The binder covers a surface of short helices and glycine-containing loops, bordered by arginines and lysines, on a helix-hairpin-helix DNA-binding motif class 1 domain-containing protein from unclassified Candidatus Omnitrophota. All structures and binding effects described here are predicted by computation, not measured in a laboratory.

Target sequence: MRKIHIAGWLAIAMMVTNFLLYPADLGQAQTLGRTDVAVSSPVNVNKASMEELQTVRGIGPALAQRIVEYREANGKFESLDNLVSIRGISSAKLEKIKNQVTL

Starting binder, a 94-residue helical miniprotein: SALMRRIRMYRRYIARAVRAAERGELDEDHLEDVSLMLEAIVLMADEDREALYALADEIEGALRYMRRVVKDRKIRRGVERNIRYVRRVKRVLQ

The predicted pose of the binder on its target:
């Protein structure tokens, strides 16, 4: 925590404390899992921007661009397995990213 | 513009790869991402040859630096492959 310099902690800490002011959001989750939540936030491959896609380990700038271009040209993905139609996404690559993405 | 946004995205990625190389964390995923970026540059060539040539030149400089600092021989050979590739890309864009 100290490596995340003190000035940077201000914004992050305020966001954490402000979670107490989000009673309409995940109220039940805040009660039970708020202190030790390892939240998996899967990225929606049909809606995510190129920037959001790049948060996925295994998806760099060029693949993010190809994913967006593919869905614009061919319509939304109906299955995550359809990602292998994208040049640069092998079966091995798909297995790496599958747990980080959703439809 | 959409092209300039993509160029900035590629520059940010290259900066991250350089930092990973300095920390001994450059890996095969970085090498593959760079290769895919170089392929994309060729495919976009007609949009702005001059801007894409400048980007390819920056990537070559970064790769040559990474070759000097990477200690893992397998990863360094991958960097060398990408240096050869970016030089071909620059010839296509001339």
């Amino acid at each position: 925590m100290r490596k995340i310099h003190i000035a940077g902690w201000l914004a992050i800490a305020m966001m954490v404390t402000n979670f107490l002011l989000y009673p309409a959001d995940l109220g039940q989750a805040q009660t039970l899992g708020r202190t030790d939540v390892a939240v998996s936030s899967p990225v929606n491959v049909n809606k995510a921007s190129m920037e959001e896609l790049q948060t996925v380990r295994g998806i760099g700038p060029a693949l993010a661009q190809r994913i967006v271009e593919y869905r614009e040209a061919n319509g939304k993905f109906e299955s995550l397995d359809n990602l292998v139609s994208i040049r640069g996404i092998s079966s091995a690559k798909l297995e790496k990213i599958k747990n980080q993405v959703t439809l | 513009s959409a092209l300039m946004r993509r160029i900035r995205m590629y520059r940010r990625y290259i900066a991250r790869a350089v930092r990973a190389a300095e920390r001994g964390e450059l890996d095969e995923d970085h090498l593959e991402d760079v290769s895919l970026m170089l392929e994309a540059i060729v495919l976009m060539a007609d949009e702005d040859r001059e801007a894409l040539y400048a980007l390819a030149d920056e990537i070559e400089g970064a790769l040559r630096y990474m070759r000097r600092v990477v200690k893992d021989r397998k990863i360094r050979r991958g960097v060398e492959r990408n240096i050869r590739y970016v030089r071909r890309v620059k010839r296509v864009l001339q």

At the outset, binder helix 1 lies against target Met50, Gln54, Pro61 and Gln65, while helix 2 meets target Pro61, Leu63 and several basic residues. Every change is made in the binder, and each design is compared with the parent sequence, the best one found up to that point.

## Design 1

The changes are Arg6→Gln, in helix 1, and Ala62→Ser, in helix 3. Arg6 rests against target Gln65, while binder Ala62 has no lasting target contact. The variant is expected to bind on par with the parent sequence, which is retained.

Gln6 still meets target Gln65, Ser62 makes no steady contact, and a shift in pose pairs binder Asp27 with target Arg57. A positive charge at position 6 appears dispensable.

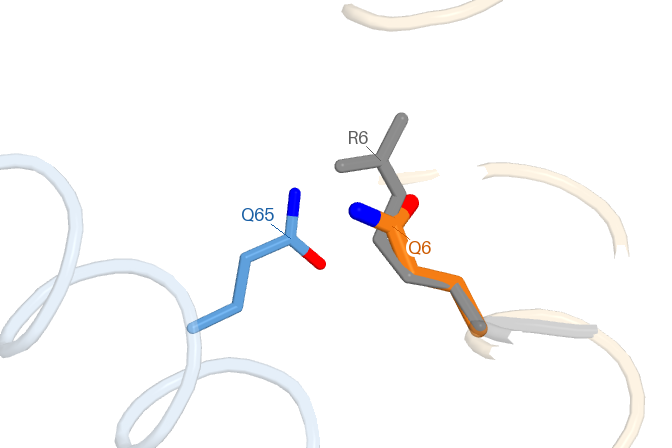
Arg6→Gln beside target Gln65, with the old binder overlaid on the new pose, the old side chain gray, the new one orange and target residues blue. Throughout, dashed lines are the polar contacts of just the one model drawn; the text goes by what most predictions agree on, which may be fewer bonds.

## Design 2

Leu36→Phe and Met37→Lys alter neighbors in helix 2 that touch target Leu63 and Pro61, respectively. The main predicted effect is a much weaker interaction.

No reliable binding arrangement emerges. A rigid ring may crowd the space that leucine fills, and lysine brings positive charge to an already basic surface; either could be responsible.

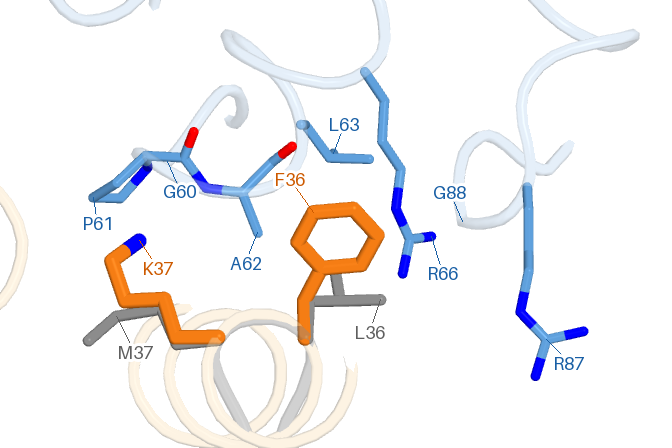
Leu36→Phe and Met37→Lys overlaid on the parent pose, near target Pro61, Leu63 and Arg66.

## Design 3

Glu32→Arg replaces a salt-bridge partner of target Lys93, and Leu36→Asp replaces the side chain against target Leu63. Together these helix 2 changes greatly weaken predicted binding.

The complex cannot be modelled with confidence. Arg32 would face a like charge, and Asp36 would put a carboxylate against a nonpolar surface, so both are plausible liabilities.

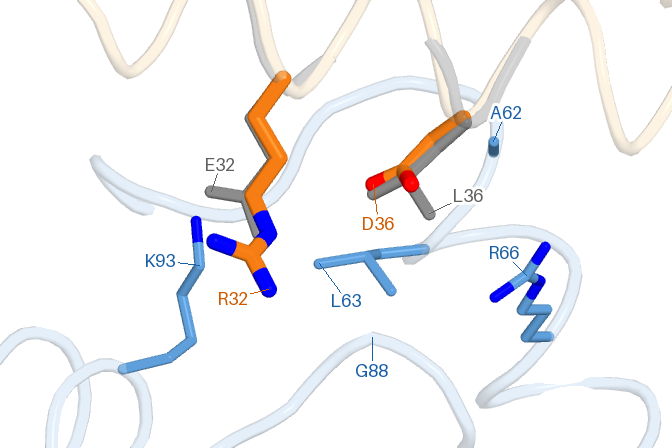
Leu36→Asp and Glu32→Arg overlaid on the parent pose, near target Leu63 and Lys93.

## Design 4

This design combines Tyr13→Val, Asp29→Glu and Glu39→Gln. Tyr13 in helix 1 lies on target Pro61; in helix 2, Asp29 pairs with target Lys96, and Glu39 with target Arg66 and Arg87. With all three in place, computed binding is far weaker than for the parent sequence.

The binder has no well-defined placement. Asp29→Glu preserves charge, so the likelier causes are loss of the ring on the proline and neutralization of the acid between the arginines.

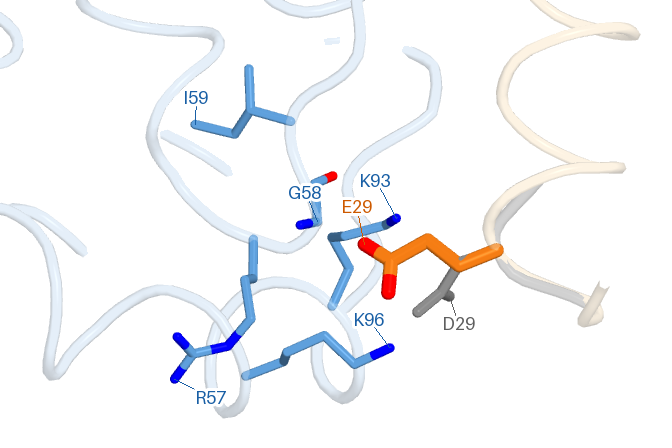
Asp29→Glu overlaid on the parent pose, near target Arg57, Lys93 and Lys96.

## Design 5

Tyr13→Trp enlarges the ring on target Pro61, while Leu36→Ala shortens the side chain on target Leu63. When the pair is tested, binding drops sharply, per the model.

No dependable pose is found. Alanine probably leaves a gap, and tryptophan may not fit. Three different replacements of Leu36 now accompany large predicted losses, suggesting a close fit for leucine, although none is made alone.

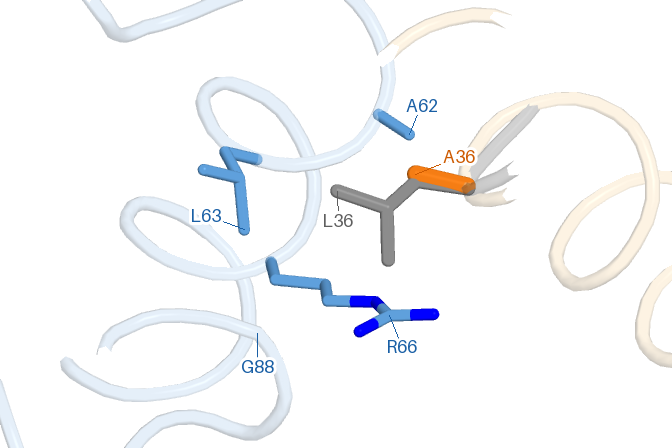
Leu36→Ala overlaid on the parent pose, near target Ala62, Leu63, Arg66 and Gly88.

## Design 6

The changes are Arg6→Phe, at the contact with target Gln65, and Asp33→Glu, at a helix 2 position that only grazes target Gly60. Their predicted effect is to strengthen binding, and this design becomes the parent sequence.

Glu33 hydrogen-bonds to the backbone of target Gly60, Ala62 and Leu63 and fits against target Gly60, Pro61 and Ala62. Phe6 stays on target Gln65. As the pose adjusts, binder Tyr10 gains target Ala62, and binder Met37 leaves target Pro61.

The extra methylene of glutamate probably brings its carboxylate to the start of a target helix, where exposed backbone NH groups welcome an anion. In this motif such sites commonly hold a DNA phosphate. A contribution from Phe6 cannot be excluded.

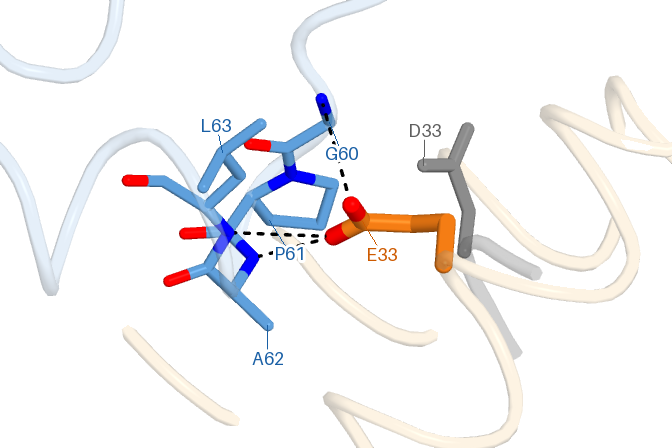
Asp33→Glu beside target Gly60, Pro61, Ala62 and Leu63.

## Design 7

Phe6→Gln replaces the ring on target Gln65, and Ala62→Ser and Arg67→Ala alter helix 3 residues with no steady target contact. The variant is expected to bind more strongly than the parent sequence and takes its place, carrying all three changes forward with Glu33.

Gln6 only brushes target Gln65, Ser62 and Ala67 stay off the interface, and binder Met37 returns to target Pro61. These contacts do not clearly explain the gain. Removing an arginine may suit the basic target, but that change is not isolated.

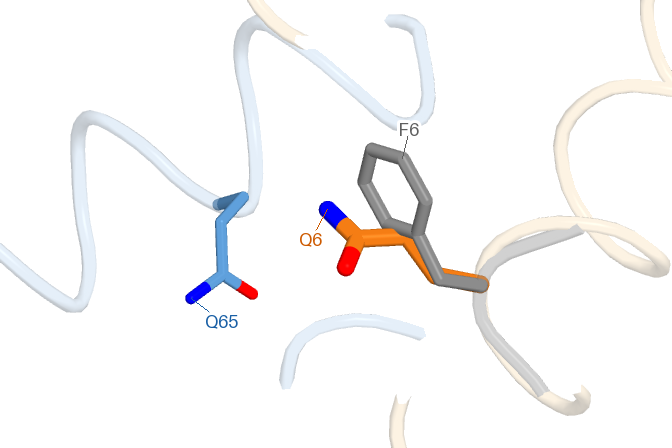
Phe6→Gln beside target Gln65, with the old binder overlaid on the new pose.

## Design 8

Arg12→Lys alters a helix 1 residue without a regular target partner, and Glu33→Trp replaces the side chain bonded to the backbone of target Gly60 and Ala62. The notable result is a far weaker predicted interaction.

The binder cannot be placed reliably. Since Arg12→Lys is conservative, the likelier cause is Trp33, which is bulky and cannot accept those hydrogen bonds as a carboxylate does.

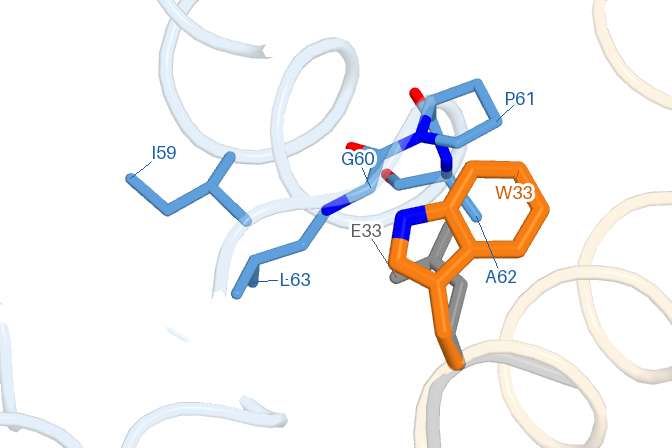
Glu33→Trp overlaid on the parent pose, near target residues Ile59 to Leu63.

## Design 9

Arg11→Ser, Asp46→Pro and Met66→Ile fall in helices 1, 2 and 3, at positions with no sustained target contact. In combination they greatly weaken computed binding.

The new residues also stay off the target, but the pose moves, parting binder Leu36 from target Gly88 and binder Met37 from target Pro61. Those losses hardly explain so large an effect. Proline or the β-branched isoleucine may disturb the binder's own helices.

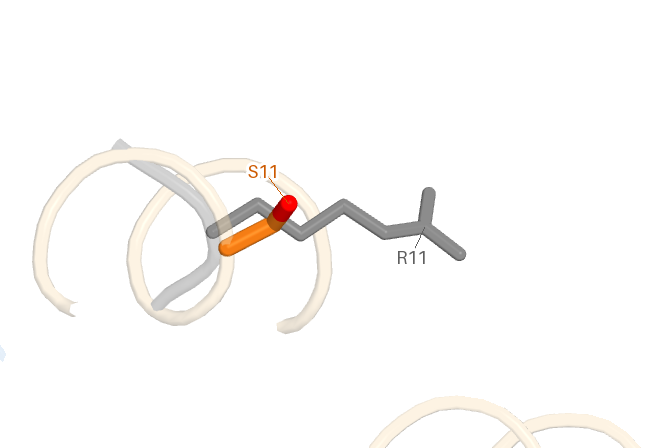
Arg11→Ser, with the old binder overlaid on the new pose and no target residue near enough to draw.

## Design 10

The changes are Asp29→Arg and Glu39→Val. Asp29 touches target Gly58 and pairs with target Lys93 and Lys96, while Glu39 bridges target Arg66 and Arg87. With these in place, predicted binding is much weaker than for the parent sequence.

No convincing pose remains. Helix 2 loses two acids and gains a base, which probably spoils its charge match with the target.

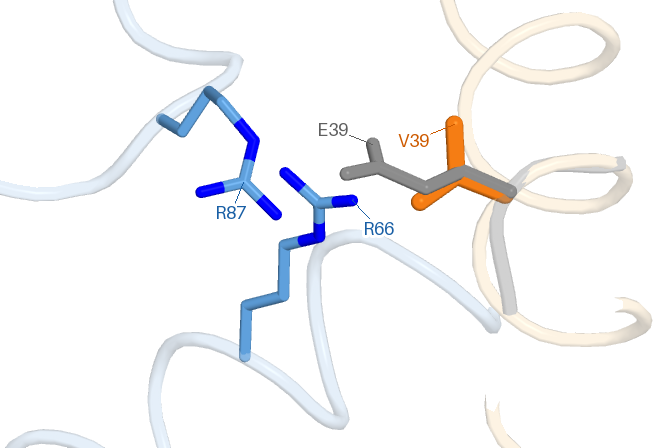
Glu39→Val overlaid on the parent pose, near target Arg66 and Arg87.

## Design 11

Tyr10→Arg and Ile14→Thr both lie in helix 1. Tyr10 covers target Pro61 and Ala62, whereas Ile14 has no steady target contact. On testing the pair, modelled binding falls steeply.

Arg10 keeps target Pro61 and hydrogen-bonds to target Gln65 but loses target Ala62. Thr14 makes no lasting contact, and the shifted pose brings binder Met9 against target Glu51. Arginine may match this small nonpolar patch less well than tyrosine, or threonine may weaken the helix.

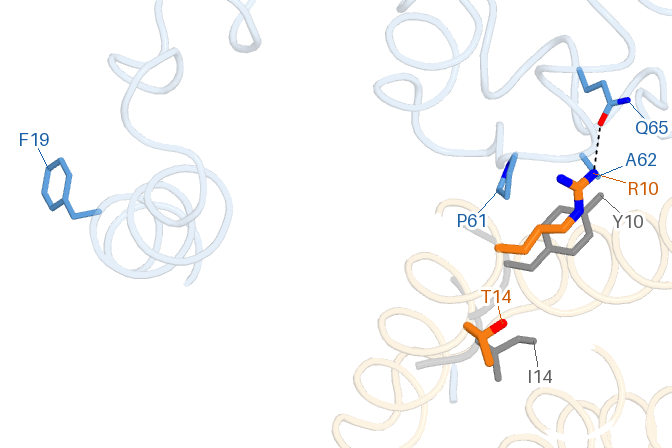
Tyr10→Arg and Ile14→Thr near target Phe19, Pro61, Ala62 and Gln65.

## Design 12

This design makes Arg11→Ala, Glu32→Gln and Tyr65→Glu, the last in helix 3. Of the old residues, only Glu32 engages the target steadily, through its salt bridge to Lys93. The changes leave predicted binding essentially as it is, and the parent sequence is kept.

Gln32 hydrogen-bonds to target Lys93 and the backbone of target Gly88, apparently substituting for the salt bridge. Ala11 and Glu65 remain off the interface. Binder Leu36 and Met37 lose the same contacts as in design 9, suggesting that those contacts are not decisive.

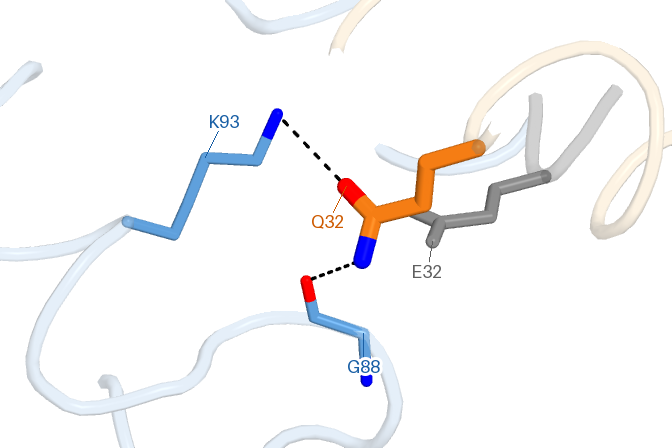
Glu32→Gln beside target Gly88 and Lys93.

## Design 13

Tyr10→Trp enlarges the ring over target Pro61 and Ala62, and Arg11→Asn alters its neighbor, which lacks a steady target contact. The variant is expected to bind far more weakly than the parent sequence.

Trp10 retains both contacts and Asn11 adds none. The pose moves, with binder Met9 gaining target Pro61 and binder Tyr13 losing target Gly60. The contacts explain little here; the larger ring may displace helix 1, or asparagine may destabilize it.

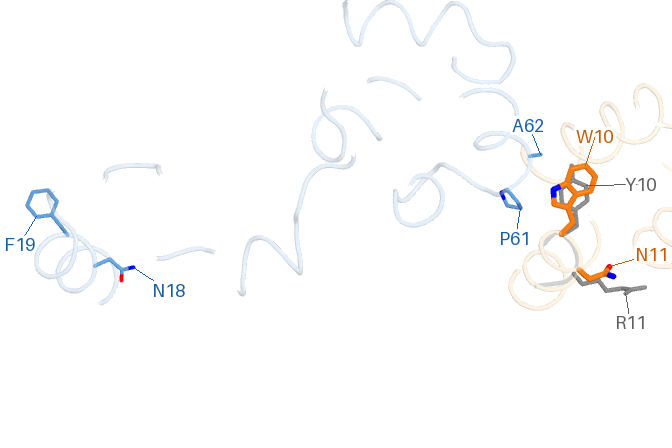
Tyr10→Trp and Arg11→Asn near target Asn18, Phe19, Pro61 and Ala62.

## Design 14

Glu33→Gln neutralizes the acid at the backbone of target Gly60 and Ala62, and Glu39→Lys reverses the charge facing target Arg66 and Arg87. The key prediction is a greatly weakened interaction.

No trustworthy pose is obtained. Glutamine keeps the reach of glutamate but should hold backbone NH groups less firmly, and lysine would repel the arginines. The two effects cannot be separated.

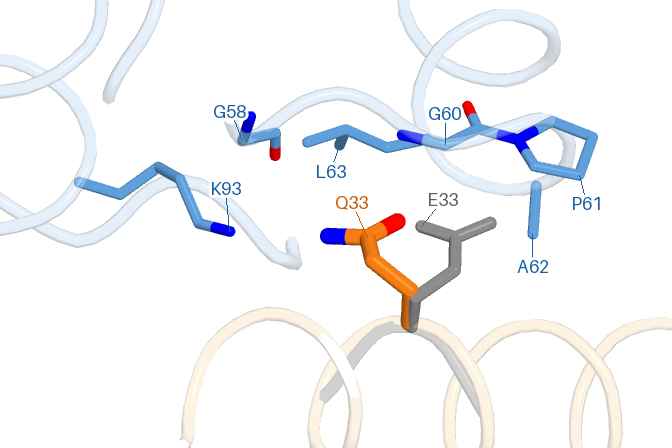
Glu33→Gln overlaid on the parent pose, near target Gly60, Pro61, Ala62 and Leu63.

## Design 15

Arg11→Ala, Ala45→Pro and Tyr85→Phe alter residues in helices 1, 2 and 4 that make no regular target contact. Together they weaken predicted binding, though less severely than the changes in design 9.

The replacements form no steady contacts, and binder Met37 slips off target Pro61. Because Ala11 is tolerated in design 12, suspicion falls on a helix-distorting Pro45, although Phe85 may contribute.

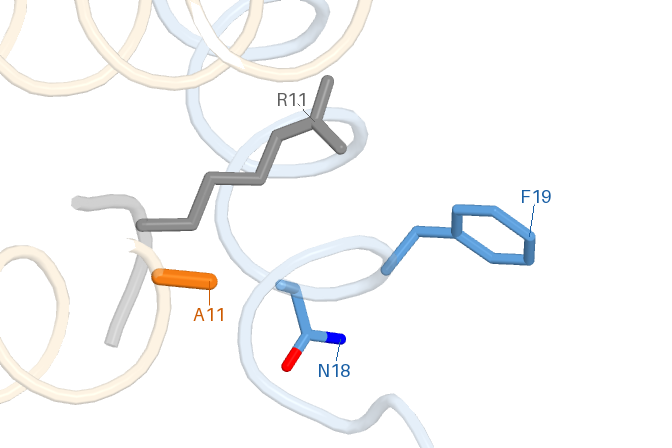
Arg11→Ala near target Asn18 and Phe19.

## Design 16

The changes are Ala15→Val, Glu33→Val and Met37→Pro. Ala15 in helix 1 has no steady target partner, Glu33 bonds to the backbone of target Gly60 and Ala62, and Met37 touches target Pro61. With all three in place, computed binding is far weaker than for the parent sequence.

The model finds no secure placement. Valine cannot supply the hydrogen bonds of Glu33, and proline probably kinks helix 2 within the interface.

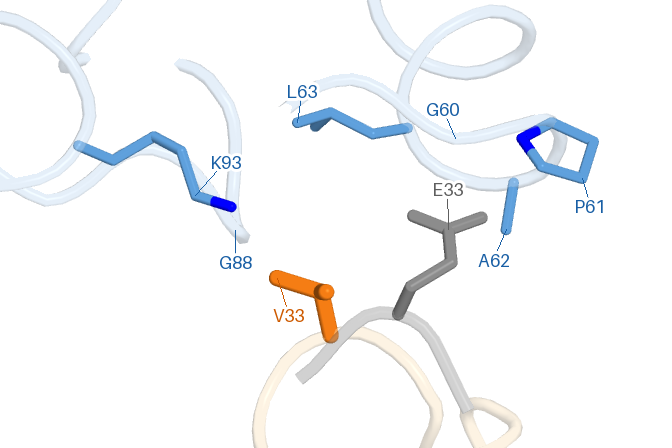
Glu33→Val overlaid on the parent pose, near target Gly60, Pro61, Ala62 and Leu63.

## Design 17

Asp29→Leu removes the acid that touches target Gly58 and pairs with target Lys93 and Lys96. Glu60→Ala alters a helix 3 residue with no lasting target contact. With the pair introduced, modelled binding rises, and this design becomes the parent sequence.

Leu29 lies against target Arg57, Gly58 and Lys96, while Ala60 stays off the interface. In the shifted pose, binder Asp27 forms a salt bridge with target Arg57, and binder Met37 leaves target Pro61. Arginine and lysine have long nonpolar stems, and covering them may be worth more than exposed salt bridges. The share due to Ala60 is unknown.

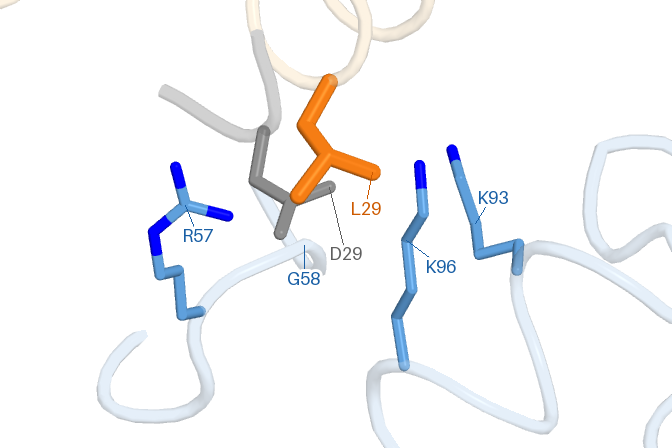
Asp29→Leu beside target Arg57, Gly58, Lys93 and Lys96.

## Design 18

Tyr10→Leu removes the ring over target Pro61 and Ala62, and Glu39→Trp replaces the partner of target Arg66 and Arg87. Their predicted effect is to weaken binding greatly, so the parent sequence stands.

No pose is well supported. Leucine probably matches the patch less well than tyrosine, and tryptophan cannot form the salt bridges.

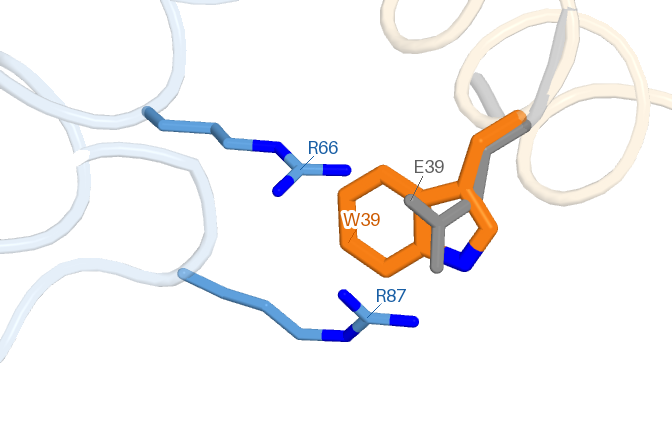
Glu39→Trp overlaid on the parent pose, near target Arg66 and Arg87.

## The final sequence and the target's preferences

Design 17 is the best overall, with a confidently modelled interface and far stronger predicted binding than the starting binder. It carries Arg6→Gln, Asp29→Leu, Asp33→Glu, Glu60→Ala, Ala62→Ser and Arg67→Ala.

Final sequence: SALMRQIRMYRRYIARAVRAAERGELDELHLEEVSLMLEAIVLMADEDREALYALADEIAGSLRYMARVVKDRKIRRGVERNIRYVRRVKRVLQ

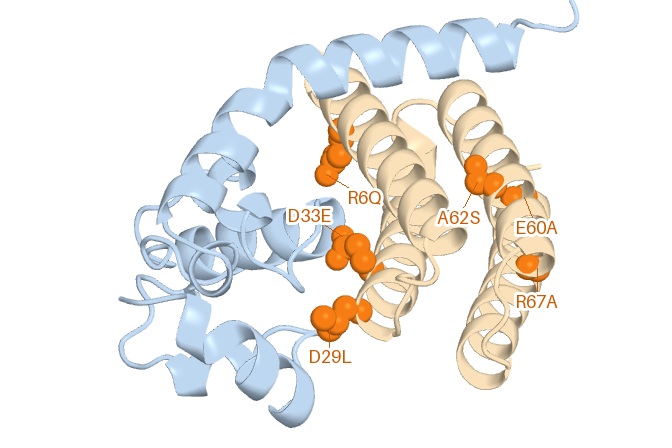
The final complex, with the target pale blue, the binder pale orange and side chains that differ from the start as orange spheres.

The predictions favor a binder whose helix 2 offers glutamate at position 33 to the backbone of target Gly60, Ala62 and Leu63, and glutamate at position 39 to target Arg66 and Arg87. Every design that gives up either glutamate fares far worse, although always alongside other changes. Position 32 accepts glutamate or glutamine opposite target Lys93, and Asp27 in the preceding loop pairs with target Arg57.

Around these polar contacts, the predictions favor fitted nonpolar surfaces: Leu36 on target Leu63 and Gly88, Leu29 along target Arg57, Gly58 and Lys96, and Tyr10 and Tyr13 around target Pro61. Met9 and Met37 add contacts with target Met50 and Ala62. Position 6 is permissive, ending as a glutamine hydrogen-bonded to target Gln65.

The changes to avoid, on these predictions, are new positive charges on the binding face of helix 2, larger or smaller replacements for Tyr10, Tyr13 and Leu36, and prolines in helix 2, even away from the target.